# Minibinder design against Penaeus vannamei mannose-binding protein

The target is mannose-binding protein from Penaeus vannamei.

Target sequence: MKVLLFLTVVAVALGDDDVVDEDRGDSEYHFAWLHDGGRTYDWQGANSYCSSLGRGWKGISIETREENDFVTDVIEHHELPWVWTGGQRRGRDFVWPSGARFVGLNWSHTGGKKQPQPDNREQGGENCVAVLNDFYDDGVRWHDIACHHEKSIICERDD

Starting binder sequence: DYEEKMRAALYLLKVGKEAMEKNPDSEKDREEYEYLMNFAIKRMLKEYPGLSKEEARAALEALVA

Co-folded model of the target and the binder:
């Protein structure tokens, strides 16, 4: 028993950060589905989950093509159907929780109605940004989705 | 690895089924459920290539019932 308890403490101490799943120099990432038993959340709940991880943690802001490629690789490697981001609509524009300028690097061109995203088609508006994995035969792409839909999330903390 | 990913897929299917029941007129909820079902079928057929798609779907539907 004491040896098992000691090994448990050593294992936790040897883990750099139980919260950090990937460190890419500028940012650290947490993949919620690896830590919460595969639980899903609406957009606000998913982003609150990220904030609960500690200071500086928030829903991912996908700011560059390189970061978008990384997110694509994560989704493909983990065989995920989709994830929430921290992106949301504010008025006519979309915003990231990082405060960086929102550039629509990877909006889907086709969606379910063969229309470019964002298309704001659901009642109550499609105000939240998710990454969907080939949902409409369109590859791994960003979609504006009604915020009540439940998905997992990628969390990010800037270094 | 297969067992963990299949457990996650079944959880998502249960959530999707509940969403369709709560929102029976939602085309998007039905599309999401069918997408999740096809995703899980492909996973099962990779592990058990002797199954048909129909057999895999029936098994998954029974597991989420």
């Amino acid at each position: 028993m004491k040896v098992l308890l000691f090994l448990t403490v050593v294992a936790v101490a040897l883990g750099d950060d139980d919260v950090v799943d990937e460190d890419r120099g500028d940012s650290e990432y947490h993949f919620a589905w690896l830590h919460d038993g595969g639980r899903t959340y609406d957009w606000q709940g998913a982003n609150s989950y990220c904030s609960s991880l500690g200071r500086g943690w928030k829903g991912i802001s996908i700011e560059t093509r390189e970061e978008n490629d990384f997110v694509t690789d994560v989704i493909e490697h983990h065989e995920l159907p989709w994830v929430w981001t921290g992106g949301q609509r504010r008025g006519r524009d979309f915003v990231w929780p990082s405060g960086a300028r929102f550039v629509g690097l990877n909006w889907s061109h086709t969606g379910g109605k063969k229309q470019p995203q964002p298309d704001n088609r659901e009642q109550g508006g499609e105000n939240c940004v998710a990454v969907l994995n080939d949902f409409y035969d369109d590859g791994v792409r960003w979609h504006d989705i009604a915020c009540h839909h439940e998905k997992s999330i990628i969390c990010e903390r800037d270094d | 690895d297969y067992e963990e990913k299949m457990r996650a897929a079944l959880y998502l299917l249960k959530v999707g089924k509940e969403a369709m029941e709560k929102n029976p007129d939602s085309e998007k909820d039905r599309e999401e459920y069918e997408y999740l079902m096809n995703f899980a079928i492909k996973r099962m057929l990779k592990e058990y290539p002797g199954l048909s798609k129909e057999e895999a779907r029936a098994a998954l539907e029974a597991l989420v019932a």

All structures and outcomes described here are computed predictions for the binding interface, not measurements.

## Helix 2 and the surface from Glu79 to His149

The first design puts tyrosine in place of Phe39, on the binder's helix 2, and the substitution is predicted to be deleterious. Phenylalanine lies against the target's Glu79 and Leu80, whereas the tyrosine cannot be placed with confidence. The added hydroxyl may make the side chain too long or too polar for this spot, but the uncertain placement leaves that open. The starting design remains the best so far.

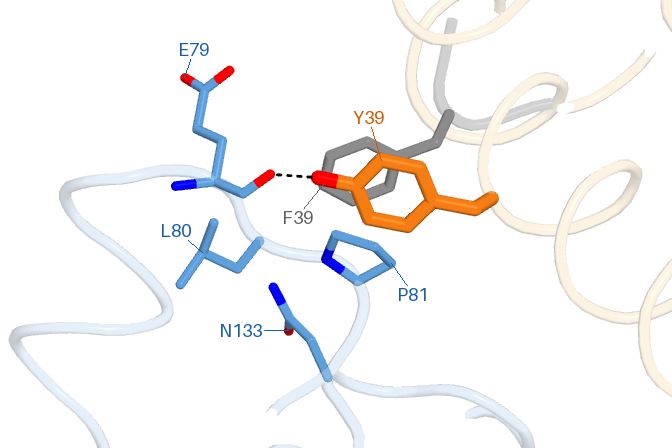
Tyrosine in place of Phe39 near the target's Glu79, Leu80, Pro81 and Asn133, with the old side chain in gray, the new one in orange and target residues in blue. Throughout, dashed lines are the polar contacts of just the one model drawn; the text counts only contacts that most of the models share.

Methionine in place of Lys28, also on helix 2, is predicted to be strongly beneficial. Lysine touches only the target's Glu122, while methionine keeps that contact and also reaches Phe135, Ile145 and His149. A flexible, uncharged side chain probably suits this partly hydrophobic patch better than one with a charged tip. Elsewhere, the binder's Val15 meets Glu150 and its Asp29 gains a hydrogen bond to His148, though its Tyr11 leaves Gly38. Met28 is carried forward.

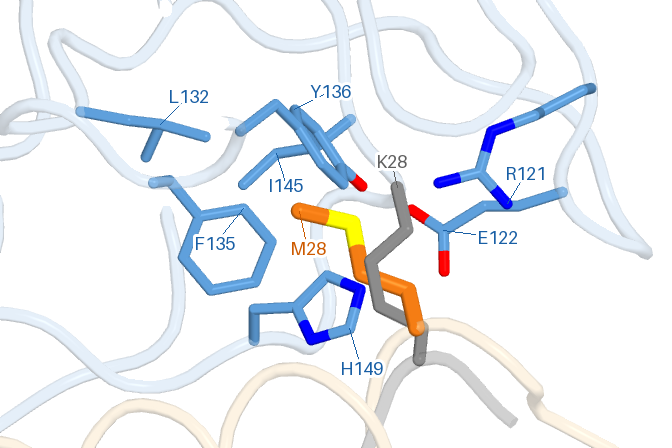
Methionine in place of Lys28, with the target's Glu122, Phe135, Ile145 and His149 among the residues drawn.

## Helix 1 near Glu150

With leucine in place of Val15 on the binder's helix 1, the predicted effect is strongly deleterious. Valine rests against the target's Glu150, but leucine loses this contact and only grazes Thr40. Other contacts go too: the binder's Tyr11 with Arg39, Met28 with Ile145, and Asp29 with His148. New polar contacts to the target's Glu79 and Pro81 do not make up for them. The longer side chain seems to shift how the whole binder sits, and Val15 stays.

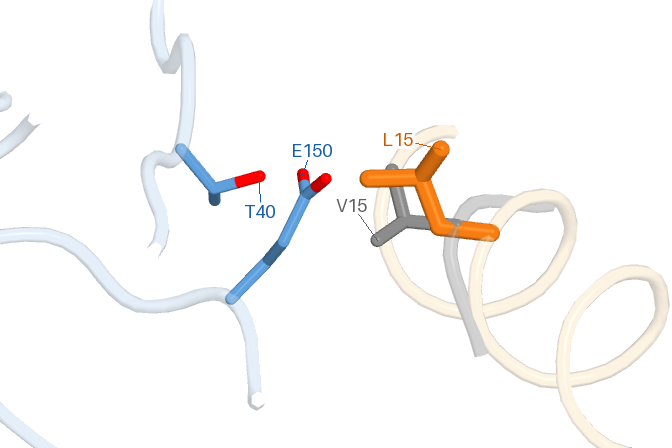
Leucine in place of Val15, beside the target's Thr40 and Glu150.

## Charged side chains of helix 2

Lysine in place of the binder's Arg43 is predicted to be neutral. Both side chains are long and positively charged, and both form a salt bridge with the target's Glu79. The match in contacts fits the outcome, though it does not show whether the bridge itself matters. The best design so far keeps arginine.

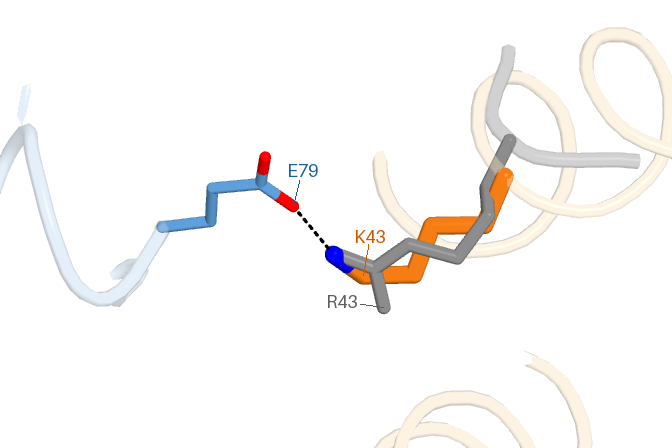
Lysine in place of Arg43, next to the target's Glu79.

The next design has aspartate in place of the binder's Glu31, a substitution predicted to be deleterious. Glutamate forms a salt bridge with the target's Arg121, lies along Phe135 and hydrogen-bonds to Tyr136. Aspartate retains only a faint contact with Phe135, and the binder's Met28 also loses Ile145. The charge is the same, so the likely problem is reach: a side chain one carbon shorter cannot bring its carboxylate to those partners. Glutamate is retained.

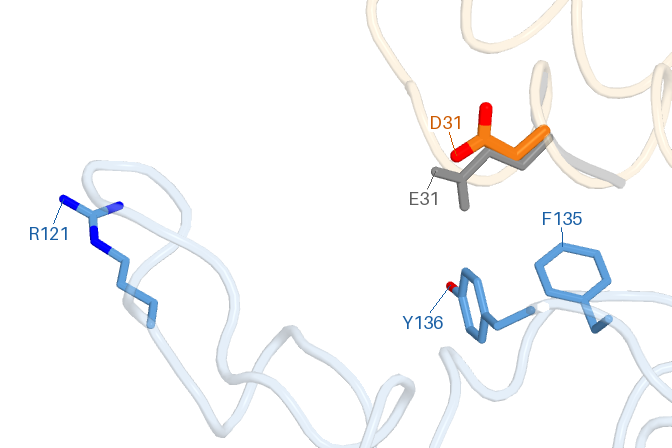
Aspartate in place of Glu31, with the target's Arg121, Phe135 and Tyr136.

For isoleucine in place of Glu31, the prediction is strongly deleterious. Isoleucine still sits against the target's Phe135, but it has no polar group for Arg121 or Tyr136. The binder's Met28 loses both Phe135 and Ile145, and its Asp29 loses the hydrogen bond to His148, while new polar contacts appear at the target's Glu79 and Pro81. Hydrophobic contact alone appears insufficient here, and the substitution is dropped.

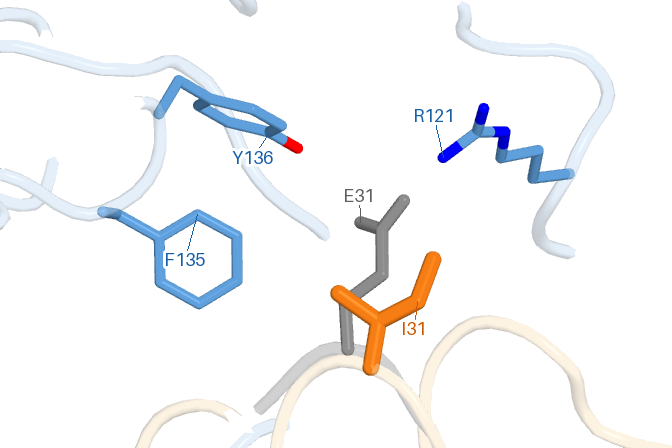
Isoleucine in place of Glu31, facing the target's Arg121, Phe135 and Tyr136.

## The loop and helix 2 beside His148

Tyrosine in place of Asn23, in the loop between the binder's helices 1 and 2, is predicted to be beneficial. Both residues lie against the target's His148, so the gain does not come from a new partner. An aromatic ring plausibly offers the histidine a broader, flatter surface than a small amide does. Although the binder's Phe39 loses touch with Glu79, this becomes the best design so far, carrying Tyr23 and Met28.

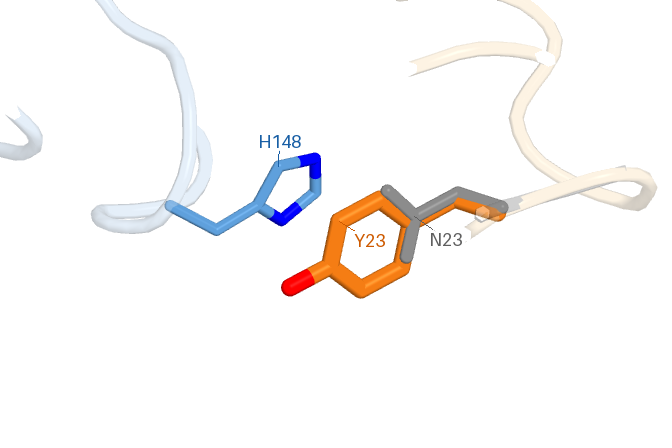
Tyrosine in place of Asn23, beside the target's His148.

A design with glycine in place of Asp29, on the binder's helix 2, is predicted to be deleterious. Aspartate hydrogen-bonds to the target's His148 and His149, whereas glycine has no side chain and hardly meets His149. Losing those bonds is the simplest explanation, and glycine's tendency to loosen a helix may add to the cost. The binder's Phe39 regains Glu79, but Asp29 is kept.

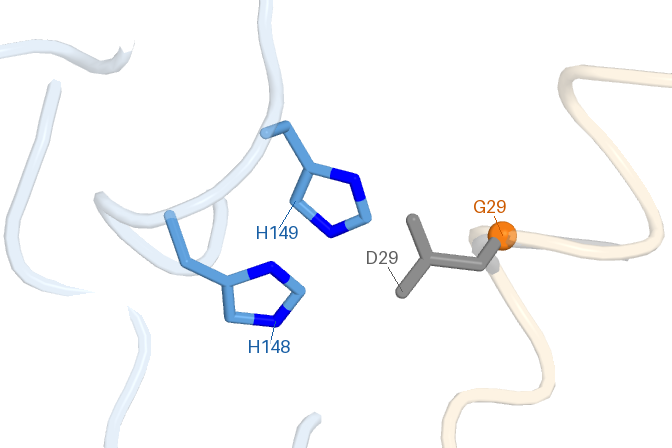
Glycine in place of Asp29, near the target's His148 and His149.

## Around Phe135

Isoleucine in place of Glu31, now in the binder that carries Tyr23, is predicted to be strongly deleterious. In this background glutamate touches the target's Phe135 and hydrogen-bonds to Tyr136, without a steady bridge to Arg121. Isoleucine keeps only the Phe135 contact, and the binder's Met28 again loses Ile145. Every replacement tried here gives up both the Tyr136 bond and that methionine contact, suggesting that Glu31 helps seat this part of helix 2. It stays.

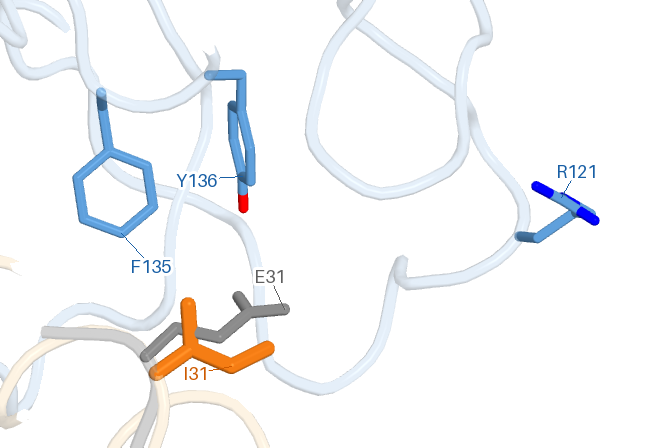
Isoleucine in place of Glu31 in the Tyr23 binder, with the target's Arg121, Phe135 and Tyr136.

The predicted effect of phenylalanine in place of Tyr35, on the binder's helix 2, is neutral. Tyrosine nestles against the target's Pro81, Trp82 and Phe135, and hydrogen-bonds to the backbone of Asn133. Phenylalanine cannot make that bond, but it preserves the ring contacts and adds Asp134, while the binder's Phe39 picks up Leu80. The ring probably matters more than the hydroxyl on this largely nonpolar surface. Tyr35 remains in the best design so far.

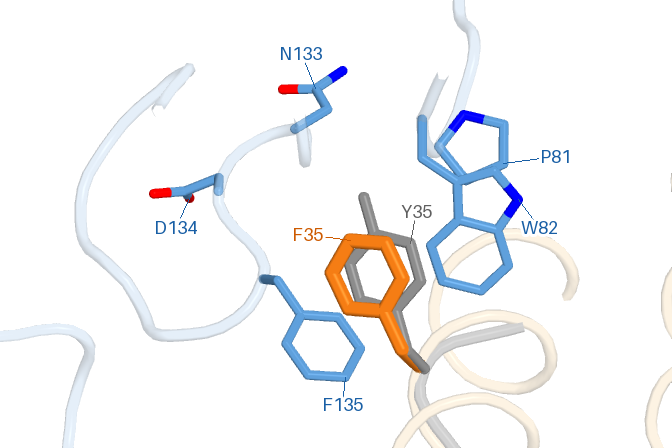
Phenylalanine in place of Tyr35, among the target's Pro81, Trp82, Asn133, Asp134 and Phe135.

## The rim near Arg121 and Arg39

Valine in place of Glu27, on the binder's helix 2, is predicted to be neutral. Neither side chain holds a consistent contact with the target in this comparison, which may be why exchanging an acid for a small hydrophobic group matters little. The binder's Lys5, Leu12 and Phe39 gain contacts with the target's His78 backbone, Pro81 and Glu79, respectively, to no net advantage. The substitution is not carried forward.

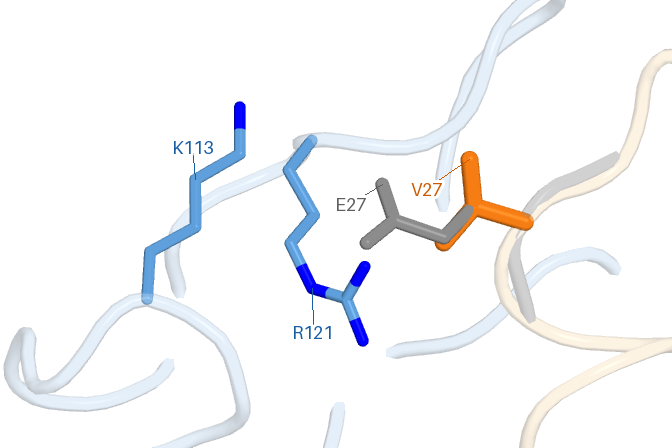
Valine in place of Glu27, with the target's Lys113 and Arg121.

On the binder's helix 1, asparagine in place of Tyr11 gives a neutral prediction. Tyrosine leans on the target's Arg39, while asparagine instead hydrogen-bonds to the backbone of neighboring Gly38. The binder's Leu12 also meets Pro81, and its Phe39 meets Glu79. One contact with this target loop seems to serve about as well as the other, and tyrosine is left in place.

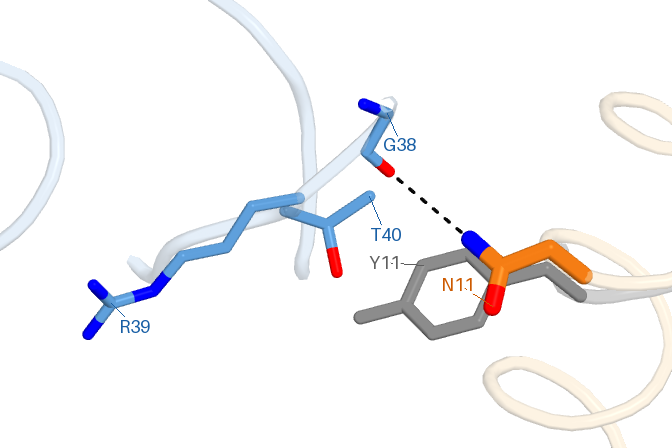
Asparagine in place of Tyr11, beside the target's Gly38, Arg39 and Thr40.

Glutamine in place of the binder's Glu27 is predicted to be neutral. It removes the charge while preserving the length, and neither residue engages the target steadily. Together with the valine design, this suggests that position 27 need not be acidic, even with the target's Lys113 and Arg121 nearby. The best design so far is unchanged.

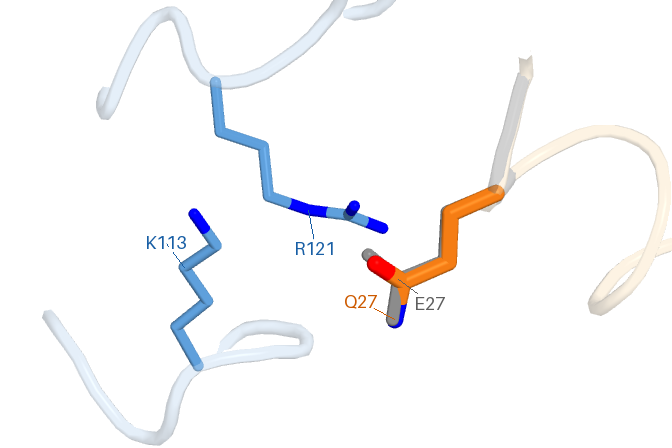
Glutamine in place of Glu27, with the target's Lys113 and Arg121.

## Around Glu79 and Pro81

Leucine in place of Phe39, on the binder's helix 2, is predicted to be beneficial. Phenylalanine by now rests on the target's Pro81, which leucine only brushes, so the contacts do not explain the gain. Since the larger tyrosine is predicted to be deleterious, one possibility is that a smaller nonpolar side chain lets the helix settle more comfortably. Leu39 joins Tyr23 and Met28 in the best design so far.

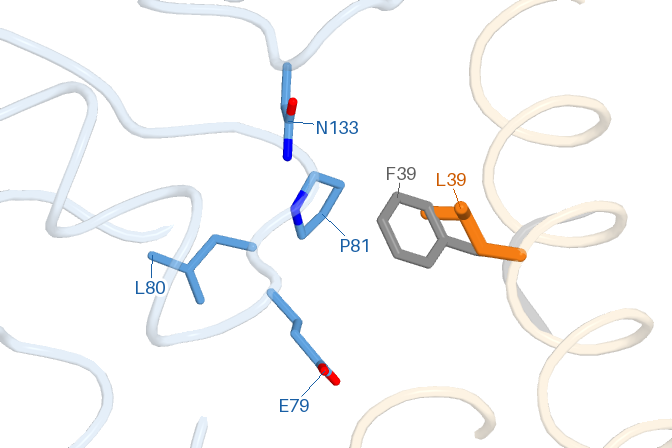
Leucine in place of Phe39, near the target's Glu79, Leu80, Pro81 and Asn133.

With alanine in place of Arg43, further along the same helix, the design is predicted to be neutral. The salt bridge to the target's Glu79 disappears, and alanine makes no lasting contact of its own. As both lysine and alanine are tolerated, the bridge probably contributes little, as is common for charge pairs exposed to water. Arg43 is retained.

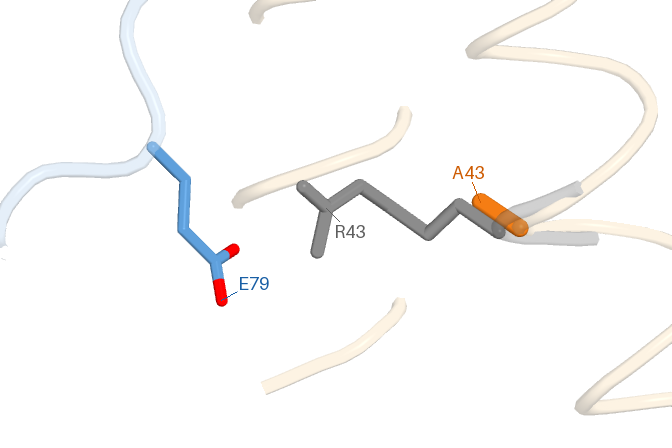
Alanine in place of Arg43, next to the target's Glu79.

Glycine in place of Lys5, early in the binder's helix 1, is predicted to be neutral. Lysine also forms a salt bridge with the target's Glu79, and glycine leaves the position out of contact. This bridge too looks dispensable, although Arg43 is still present and could be covering for it; no design removes both. The binder keeps Lys5.

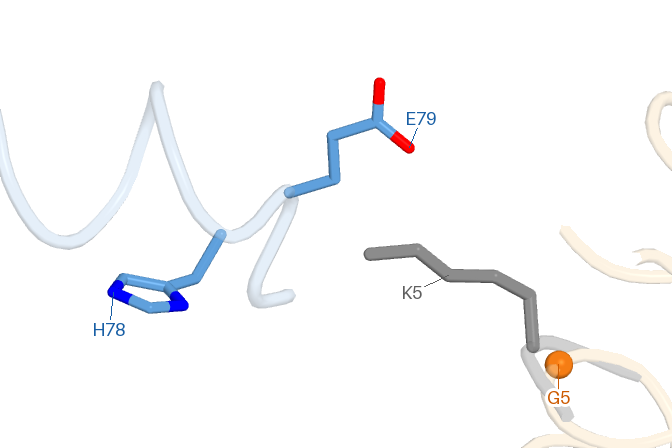
Glycine in place of Lys5, near the target's His78 and Glu79.

## The loop at His148

Serine in place of Tyr23, in the binder's loop, is predicted to be deleterious. Tyrosine lies against the target's His148, but serine makes no sustained contact with the target. Both small polar residues seen here, asparagine and serine, fare worse than tyrosine, supporting the idea that the histidine is best met by a large, flat side chain. Tyr23 stays.

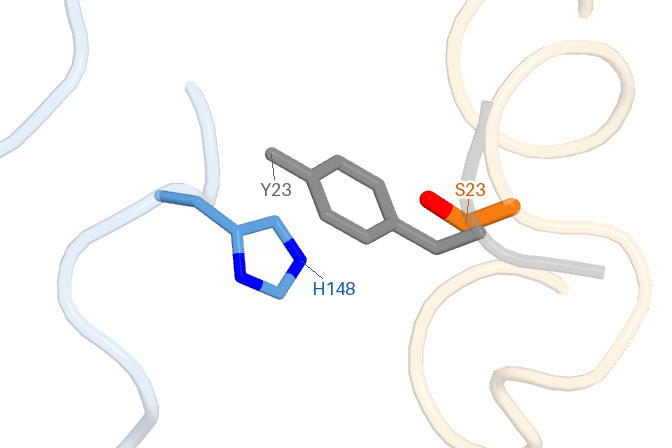
Serine in place of Tyr23, beside the target's His148.

## The whole interface

The best design overall has tyrosine in place of Asn23, methionine in place of Lys28 and leucine in place of Phe39. It is predicted to be far better than the starting design, and its interface is modelled with confidence.

Final binder sequence: DYEEKMRAALYLLKVGKEAMEKYPDSEMDREEYEYLMNLAIKRMLKEYPGLSKEEARAALEALVA

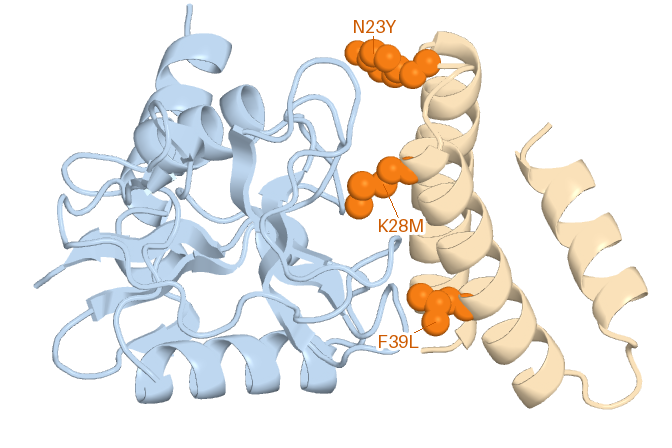
The whole final complex, with the target in pale blue, the binder in pale orange and the side chains that differ from the start as orange spheres.

The predictions favor a binder whose helix 2 carries most of the interface. Position 28 does best with methionine, flexible and nonpolar, against the target's Glu122, Ile145 and His149. Position 31 calls for glutamate, long enough to reach Tyr136 and Arg121 across Phe135. Aspartate at 29 supplies hydrogen bonds to His148 and His149, despite lying near the like-charged Glu122. At 35, either tyrosine or phenylalanine suits Pro81, Trp82 and Phe135. The binder's Glu32, which bridges to Lys151 and touches Trp82, Phe135 and His149, and its Leu36, against Pro81 and Trp82, also sit in this core, but neither is tested by substitution.

Around that core, the predictions favor tyrosine at binder position 23 for the target's His148, compact valine at 15 for Glu150, and leucine over the aromatic residues tried at 39. Binder positions 5, 11, 27 and 43 tolerate the single substitutions tried, even though the final model shows Glu27 in a salt bridge with Arg121. They disfavor a shorter or hydrophobic side chain at 31, leucine at 15, glycine at 29, lysine at 28, small polar residues at 23 and tyrosine at 39.